# Antibody recognition of a helical face on a DUF2508 protein

An arginine, with an aspartate about a helical turn away on either side, marks this site on the DUF2508 domain-containing protein of a Clostridiales bacterium. Beside that charged strip lies a patch of isoleucines and aromatic rings. The binder was an antibody Fv, with its heavy chain (HC) and light chain (LC) each numbered sequentially. All structures and binding outcomes described here were computed, not measured.

Target sequence: MIVNGNDEVIKDEGRIIIEEIEKIKVELDVARQNFDMATDSALIDCYIYEIFALNSKYQYFLKKAKNFGLIAEGFEDISVIA

Starting design: VH: EVQLQQSGAELVKPGASVKLSCTASGFTITSYYIHWVKQRPEQGLEWIGRIYPSSGGTRYDPKFQGKATITADTSSNSAYLQVSSLTSEDTAVYYCARIDTVIQAMDYWGQGTSVTVSS VL: DIQMTQTTSSLSASLGDRVTISCRASQDIMSFLNWYQQKPDGTVKLLIYYADQLASGVPSRFSGSGSGTDYSLTISNLEQEDVATYFCQQDISRIATFGGGTKLEIK

Predicted structure:
């Protein structure tokens, strides 16, 4: 891809979307492990709702990435199309 | 390429034990949960339990407590299922699968190992 | 335990048909539901996760829907390769449970 002023802005926006997705993936991984290890019923419930919220946010950013042209499939292995 | 390669078919006698293996390639098992699933002939899928190989922590369906033992060997990138005190009810295909913690689903499955318990 | 019920155990359809497979949970599972395909040779693969998200490499003629306790898998434009048994599975509890499966055949 030949880069100019507009192309650099587009690349920055794409990179920001990918960074948000990667941040959410880390948060999901931690929340899933916390859910698995929790013993208190109220805390277990908190992690369930946290995972639900993170999944919703994850799907939002996956759709945003798809619309931006960064992915063709629904899996987590996303790369910037360069 | 992500693969889970399971050990070969077993023909065993009642009362014995069997230990099945599941070897990962294309990923390191310490980064995933490894699950075991049972399927009796012409029947559905039944979850046995899982291990988190990084910690060695296990969880079992209560129906398999004391019957099944799940272990892992991180140096060989493998998980194992031992089924003890075999009866005809243990005749089944046994699958291993990994869970991706982000999508929270069994995204790759092994080919299954057939265990036949015959007197 | 959360019980998963697939009331239809066997389904026959024609090539090109649209089929819907139902799955019901004994309690609200908040869309923590996965669908798996098991081919006649025993090969199992993930189709749908989180009730309606298509897994990588799965044709778009597969779709999932539902919420709460009631979920569905839909196969549009049925193809011969879709001959399989389909299982739902809940992932909200720390003890996974599967539906009994729905065997799809081409007539």

Each trial was compared with the working design, the best one found up to that point.

## 1. LC Y50I and LC I92R

Together, the swaps LC Y50I and LC I92R were expected to enhance affinity greatly. In CDR-L2, Ile50 lay against target Asn55 as the tyrosine had. In CDR-L3, Arg92 took over the isoleucine's packing on target Ile48, which LC Phe32 now reached as well. The hydrophobic patch may have been better covered, but neither swap could be credited alone. Both entered the working design.

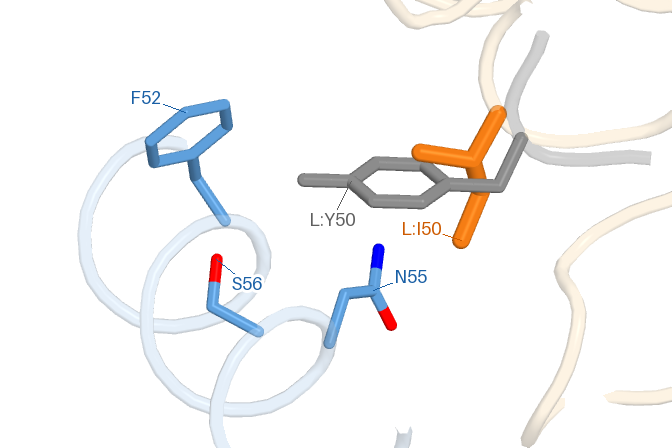
LC Y50I near target Phe52, Asn55 and Ser56, with the old side chain in gray, the new one in orange and target residues in blue. In every panel, a dashed line is a polar contact in that particular model; some don't hold up in repeat predictions, and the text doesn't count them.

## 2. HC R59K and HC D100R

Pairing HC R59K with HC D100R was expected to reduce affinity sharply, and no reliable binding pose emerged. Arg59 in CDR-H2 had hydrogen-bonded to the backbone of target Asp36, while Asp100 in CDR-H3 had made no lasting target contact. Lysine may have missed that bond, or the charge reversal may have unsettled CDR-H3. Both swaps were discarded.

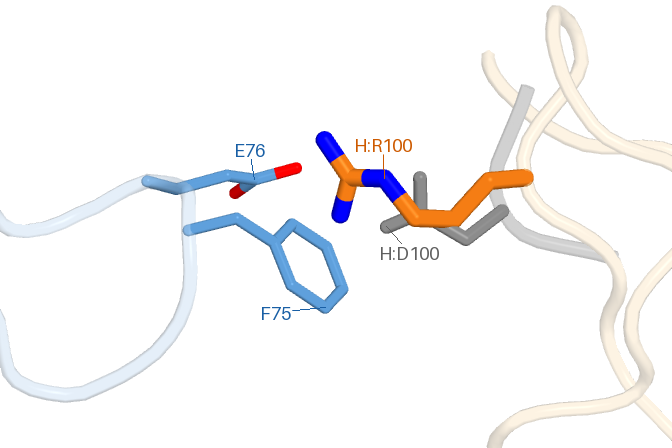
HC D100R near target Phe75 and Glu76, with the variant superimposed on the earlier design's pose.

## 3. HC S55T

The swap HC S55T was expected to leave affinity about the same. Neither serine nor threonine at this CDR-H2 position engaged the target consistently, so the extra methyl group apparently had nothing to act on. Serine stayed.

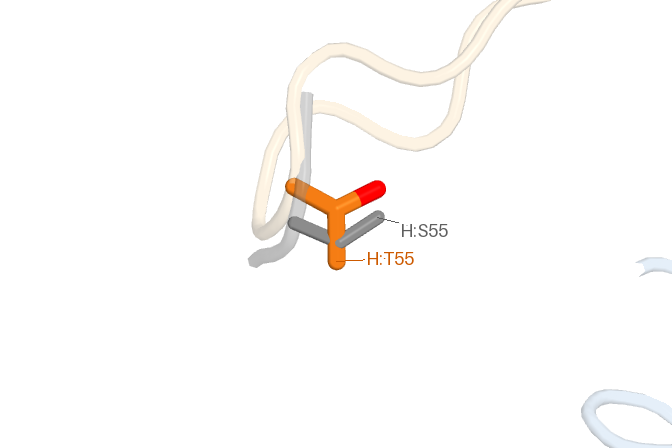
HC S55T, with no target residue close enough to be drawn.

## 4. HC Y52L

With HC Y52L, little change in affinity was expected. Leucine rested on target Gln33 just as the CDR-H2 tyrosine had, suggesting that this contact did not require an aromatic ring. The working design kept tyrosine.

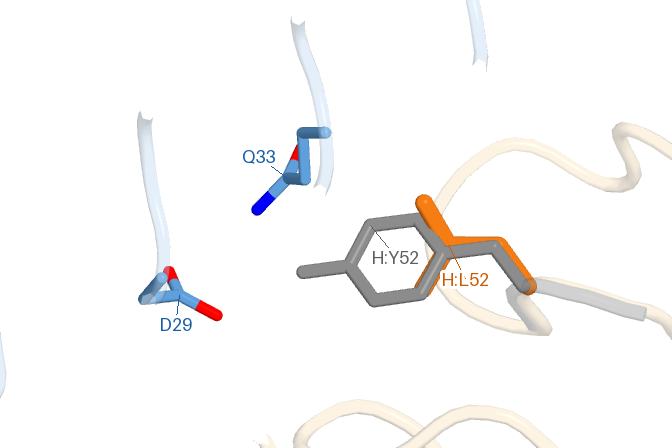
HC Y52L beside target Asp29 and Gln33.

## 5. LC F32L

LC F32L was expected to reduce affinity greatly. Phe32 in CDR-L1 had spanned target Ile48, Ile51 and Phe52, whereas leucine lost Ile51. Other contacts shifted around it: HC Gln104 picked up Ile51, LC Ser31 met Phe52, and LC Met30 traded Phe52 for Ile48. These adjustments seemed a poor substitute for a broad, flat ring, and the swap was dropped.

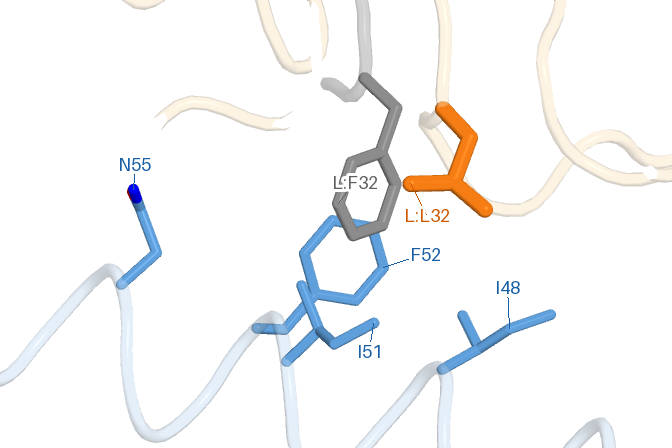
LC F32L facing target Ile48, Ile51, Phe52 and Asn55.

## 6. LC R92G

For LC R92G, the expectation was a large reduction in affinity. Arginine had packed against target Ile48, but glycine hardly reached it. Removing the side chain probably uncovered part of the hydrophobic patch and may also have loosened CDR-L3. Arg92 was retained.

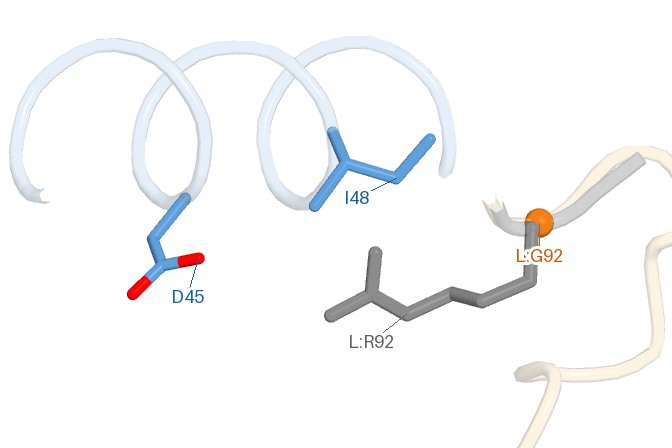
LC R92G near target Asp45 and Ile48.

## 7. HC T101L and HC Q104E

The CDR-H3 swaps HC T101L and HC Q104E were jointly expected to reduce affinity. Thr101 had packed on target Arg32, while leucine lay against target Asp29 instead. Glu104 preserved the glutamine's packing on Arg32 and added a salt bridge to it. That bridge may not have repaid the cost of shielding charged groups from water, though the two swaps were not separated. Neither was kept.

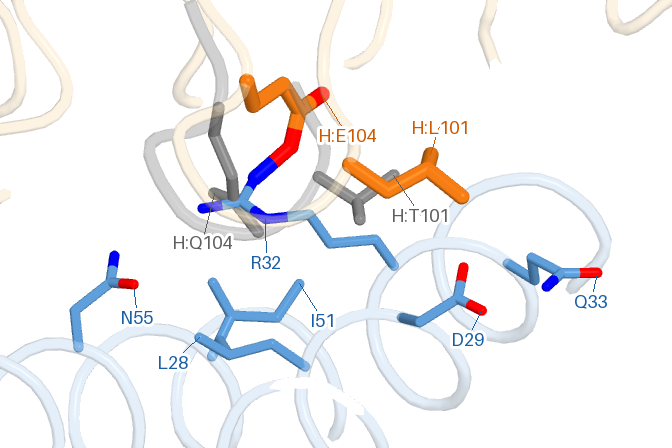
HC T101L and HC Q104E among target Leu28, Asp29, Arg32, Gln33, Ile51 and Asn55.

## 8. LC F32E

A steep reduction in affinity was expected from LC F32E. Phenylalanine had covered target Ile48, Ile51 and Phe52, and with glutamate the complex could not be modelled with confidence. A carboxylate would give up water here without finding a charged partner among those side chains, a likely reason for the loss. Phe32 remained.

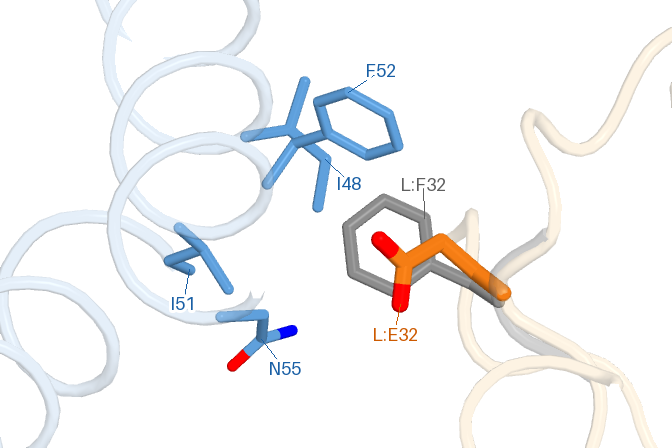
LC F32E, superimposed on the earlier design's pose, near target Ile48, Ile51, Phe52 and Asn55.

## 9. LC S93Y

LC S93Y was expected to make no appreciable difference to affinity. Despite its size, tyrosine only grazed target Phe35, as the CDR-L3 serine had. Elsewhere, LC Arg92 formed a salt bridge with target Asp45 and HC Gln104 packed on target Ile51, without any evident net benefit. The swap was not adopted.

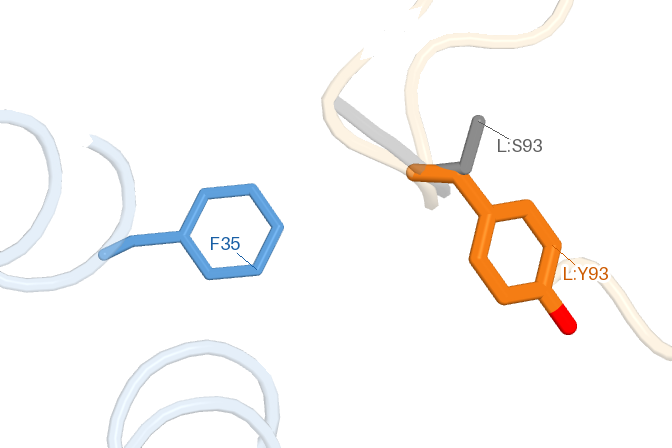
LC S93Y near target Phe35.

## 10. LC F32Y and LC S56A

Made together, LC F32Y and LC S56A were expected to reduce affinity severely. Tyr32 maintained the packing on target Ile48, Ile51 and Phe52 and added hydrogen bonds to the backbone of Ile48 and Phe52. Position 56 in CDR-L2 had no persistent target contact before or after.

The contacts alone did not explain the loss. A hydroxyl pressed against an already hydrogen-bonded helix backbone may have been costly, but the tyrosine was not tested alone. Both swaps were set aside.

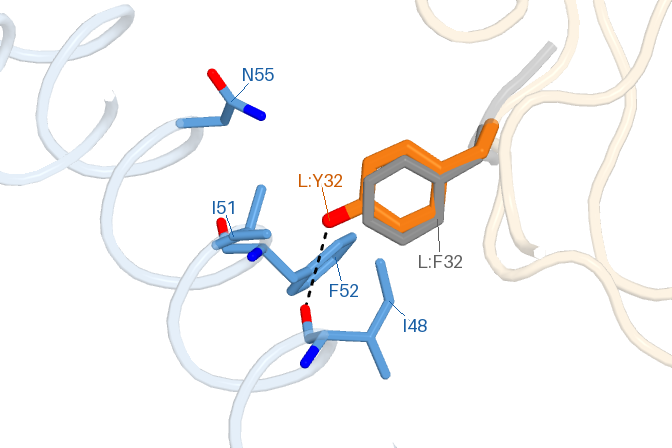
LC F32Y against target Ile48, Ile51, Phe52 and Asn55.

## 11. LC S56D

Affinity was expected to hold roughly steady with LC S56D. Like serine, aspartate formed no stable contact with the target, and its charge presumably stayed in water. The working design was unchanged.

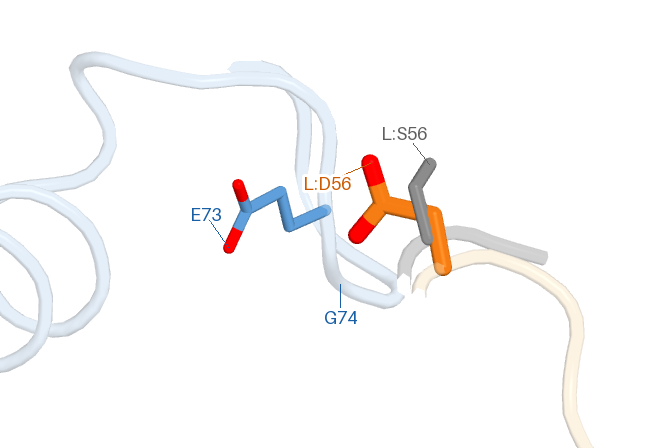
LC S56D with target Glu73 and Gly74.

## 12. LC R94F

The swap LC R94F was expected to reduce affinity drastically, and it left no dependable pose. Arg94 in CDR-L3 had hydrogen-bonded to the backbone of target Phe35, Asp36 and Ala38, where a helix gives way to a loop, while packing on Phe35, Asp36 and Ile44. Carbonyls at a helix end are natural partners for a guanidinium group, and a phenyl ring cannot donate such bonds, which probably accounted for the result. Arginine was kept.

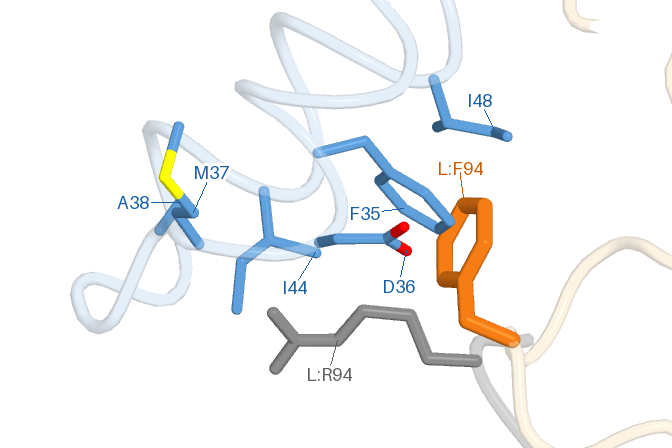
LC R94F, superimposed on the earlier design's pose, near target Phe35, Asp36, Met37, Ala38, Ile44 and Ile48.

## 13. HC I99Y

HC I99Y was expected to enhance affinity. Isoleucine in CDR-H3 had made only glancing contact with target Arg32, whereas tyrosine both packed against it and hydrogen-bonded to it. HC Gln104 gave up its own packing on Arg32. A longer side chain combining a flat face with a polar tip appeared to suit the arginine, and Tyr99 joined the working design.

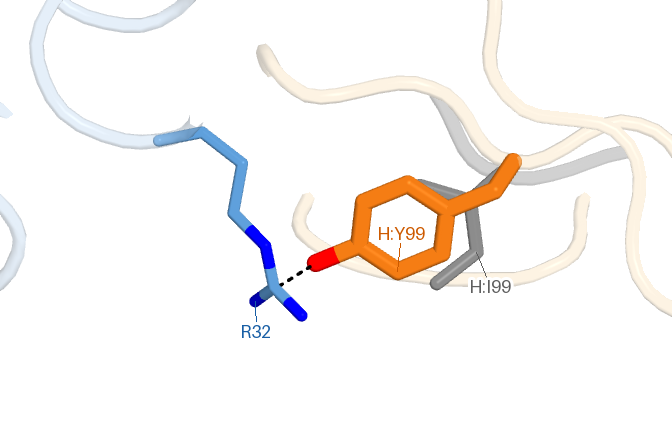
HC I99Y beside target Arg32.

## 14. LC F32L with HC Tyr99 present

On the updated working design, LC F32L was expected to reduce affinity greatly, as it had before. Leucine held target Ile48 but lost both Ile51 and Phe52, and LC Met30 again moved from Phe52 to Ile48. The gain at Arg32 evidently did not relieve the need to cover this patch. Phenylalanine stayed.

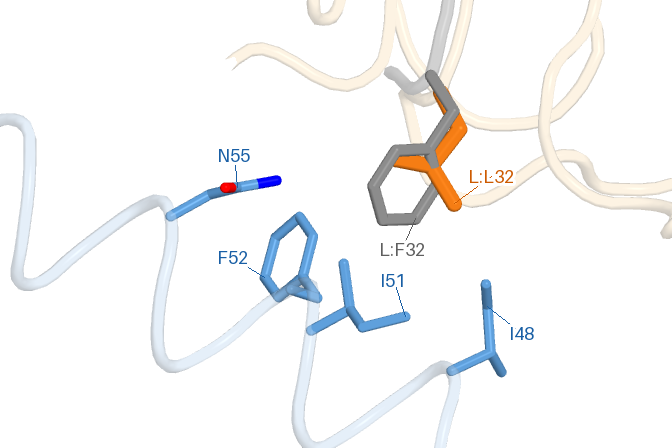
LC F32L near target Ile48, Ile51, Phe52 and Asn55.

## 15. LC R92F

Reduced affinity was expected for LC R92F, although less markedly than for glycine earlier. Phenylalanine packed on target Ile48 as arginine had, so packing alone did not distinguish them. Arginine may have benefited from a flexible stem and a positive charge near target Asp45, though a salt bridge there was not a consistent feature. The swap was declined.

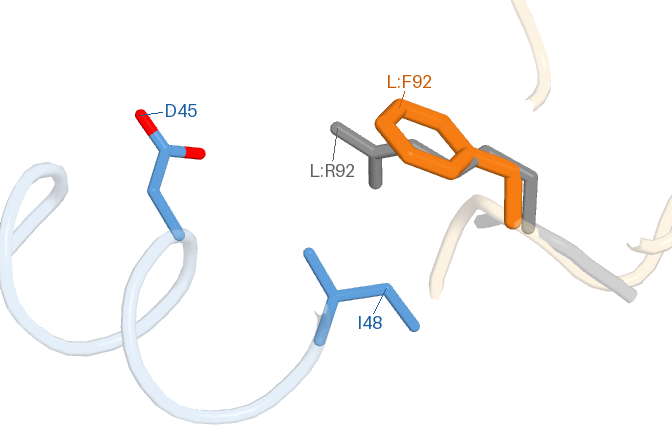
LC R92F near target Asp45 and Ile48.

## 16. LC Y49F and LC S56N

The combination of LC Y49F and LC S56N was expected to leave affinity essentially unaltered. Framework position 49 merely brushed target Gln59 with or without its hydroxyl, and Asn56, like serine, found no steady partner. Neither swap was carried forward.

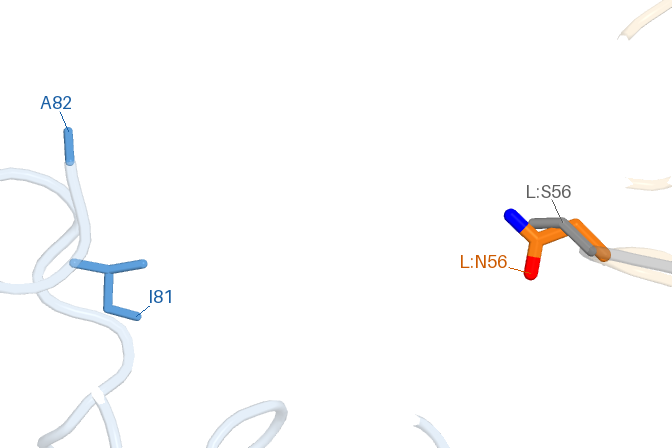
LC S56N with target Ile81 and Ala82.

## The resulting design

The best design overall came from trial 13 and carried LC Y50I, LC I92R and HC I99Y. Its interface was modelled with confidence, and it was expected to have much higher affinity than the starting design.

Final design: VH: EVQLQQSGAELVKPGASVKLSCTASGFTITSYYIHWVKQRPEQGLEWIGRIYPSSGGTRYDPKFQGKATITADTSSNSAYLQVSSLTSEDTAVYYCARYDTVIQAMDYWGQGTSVTVSS VL: DIQMTQTTSSLSASLGDRVTISCRASQDIMSFLNWYQQKPDGTVKLLIYIADQLASGVPSRFSGSGSGTDYSLTISNLEQEDVATYFCQQDRSRIATFGGGTKLEIK

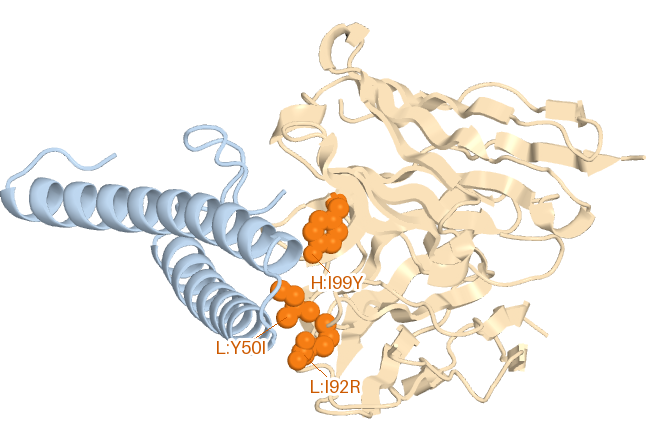
The whole final complex, with the target in pale blue, the binder in pale orange and side chains that differ from the start as orange spheres.

## What the target asked of a binder

On the hydrophobic patch of target Ile48, Ile51 and Phe52, the predictions favored a plain aromatic ring, supplied by LC Phe32. At its edge they favored LC Arg92, long enough to pack on Ile48 and positively charged. LC Ile50 lay against target Asn55, although its own contribution was never isolated.

Along the charged strip, the predictions favored tyrosine at HC 99, packing on and hydrogen-bonding to target Arg32 alongside a salt bridge from LC Asp91. The backbone around target Phe35 to Ala38 appeared to need a hydrogen-bond donor, provided by LC Arg94. Target Asp36 was held by HC Tyr33, Arg50 and Arg59, none of which was varied alone.

The predictions argued against leucine or glutamate at LC 32, and less certainly tyrosine. They also disfavored glycine or phenylalanine at LC 92, phenylalanine at LC 94, and the HC pairs R59K with D100R and T101L with Q104E. The swaps tried at HC 52, HC 55, LC 49 and LC 93, like aspartate or asparagine at LC 56, were tolerated but offered no predicted gain.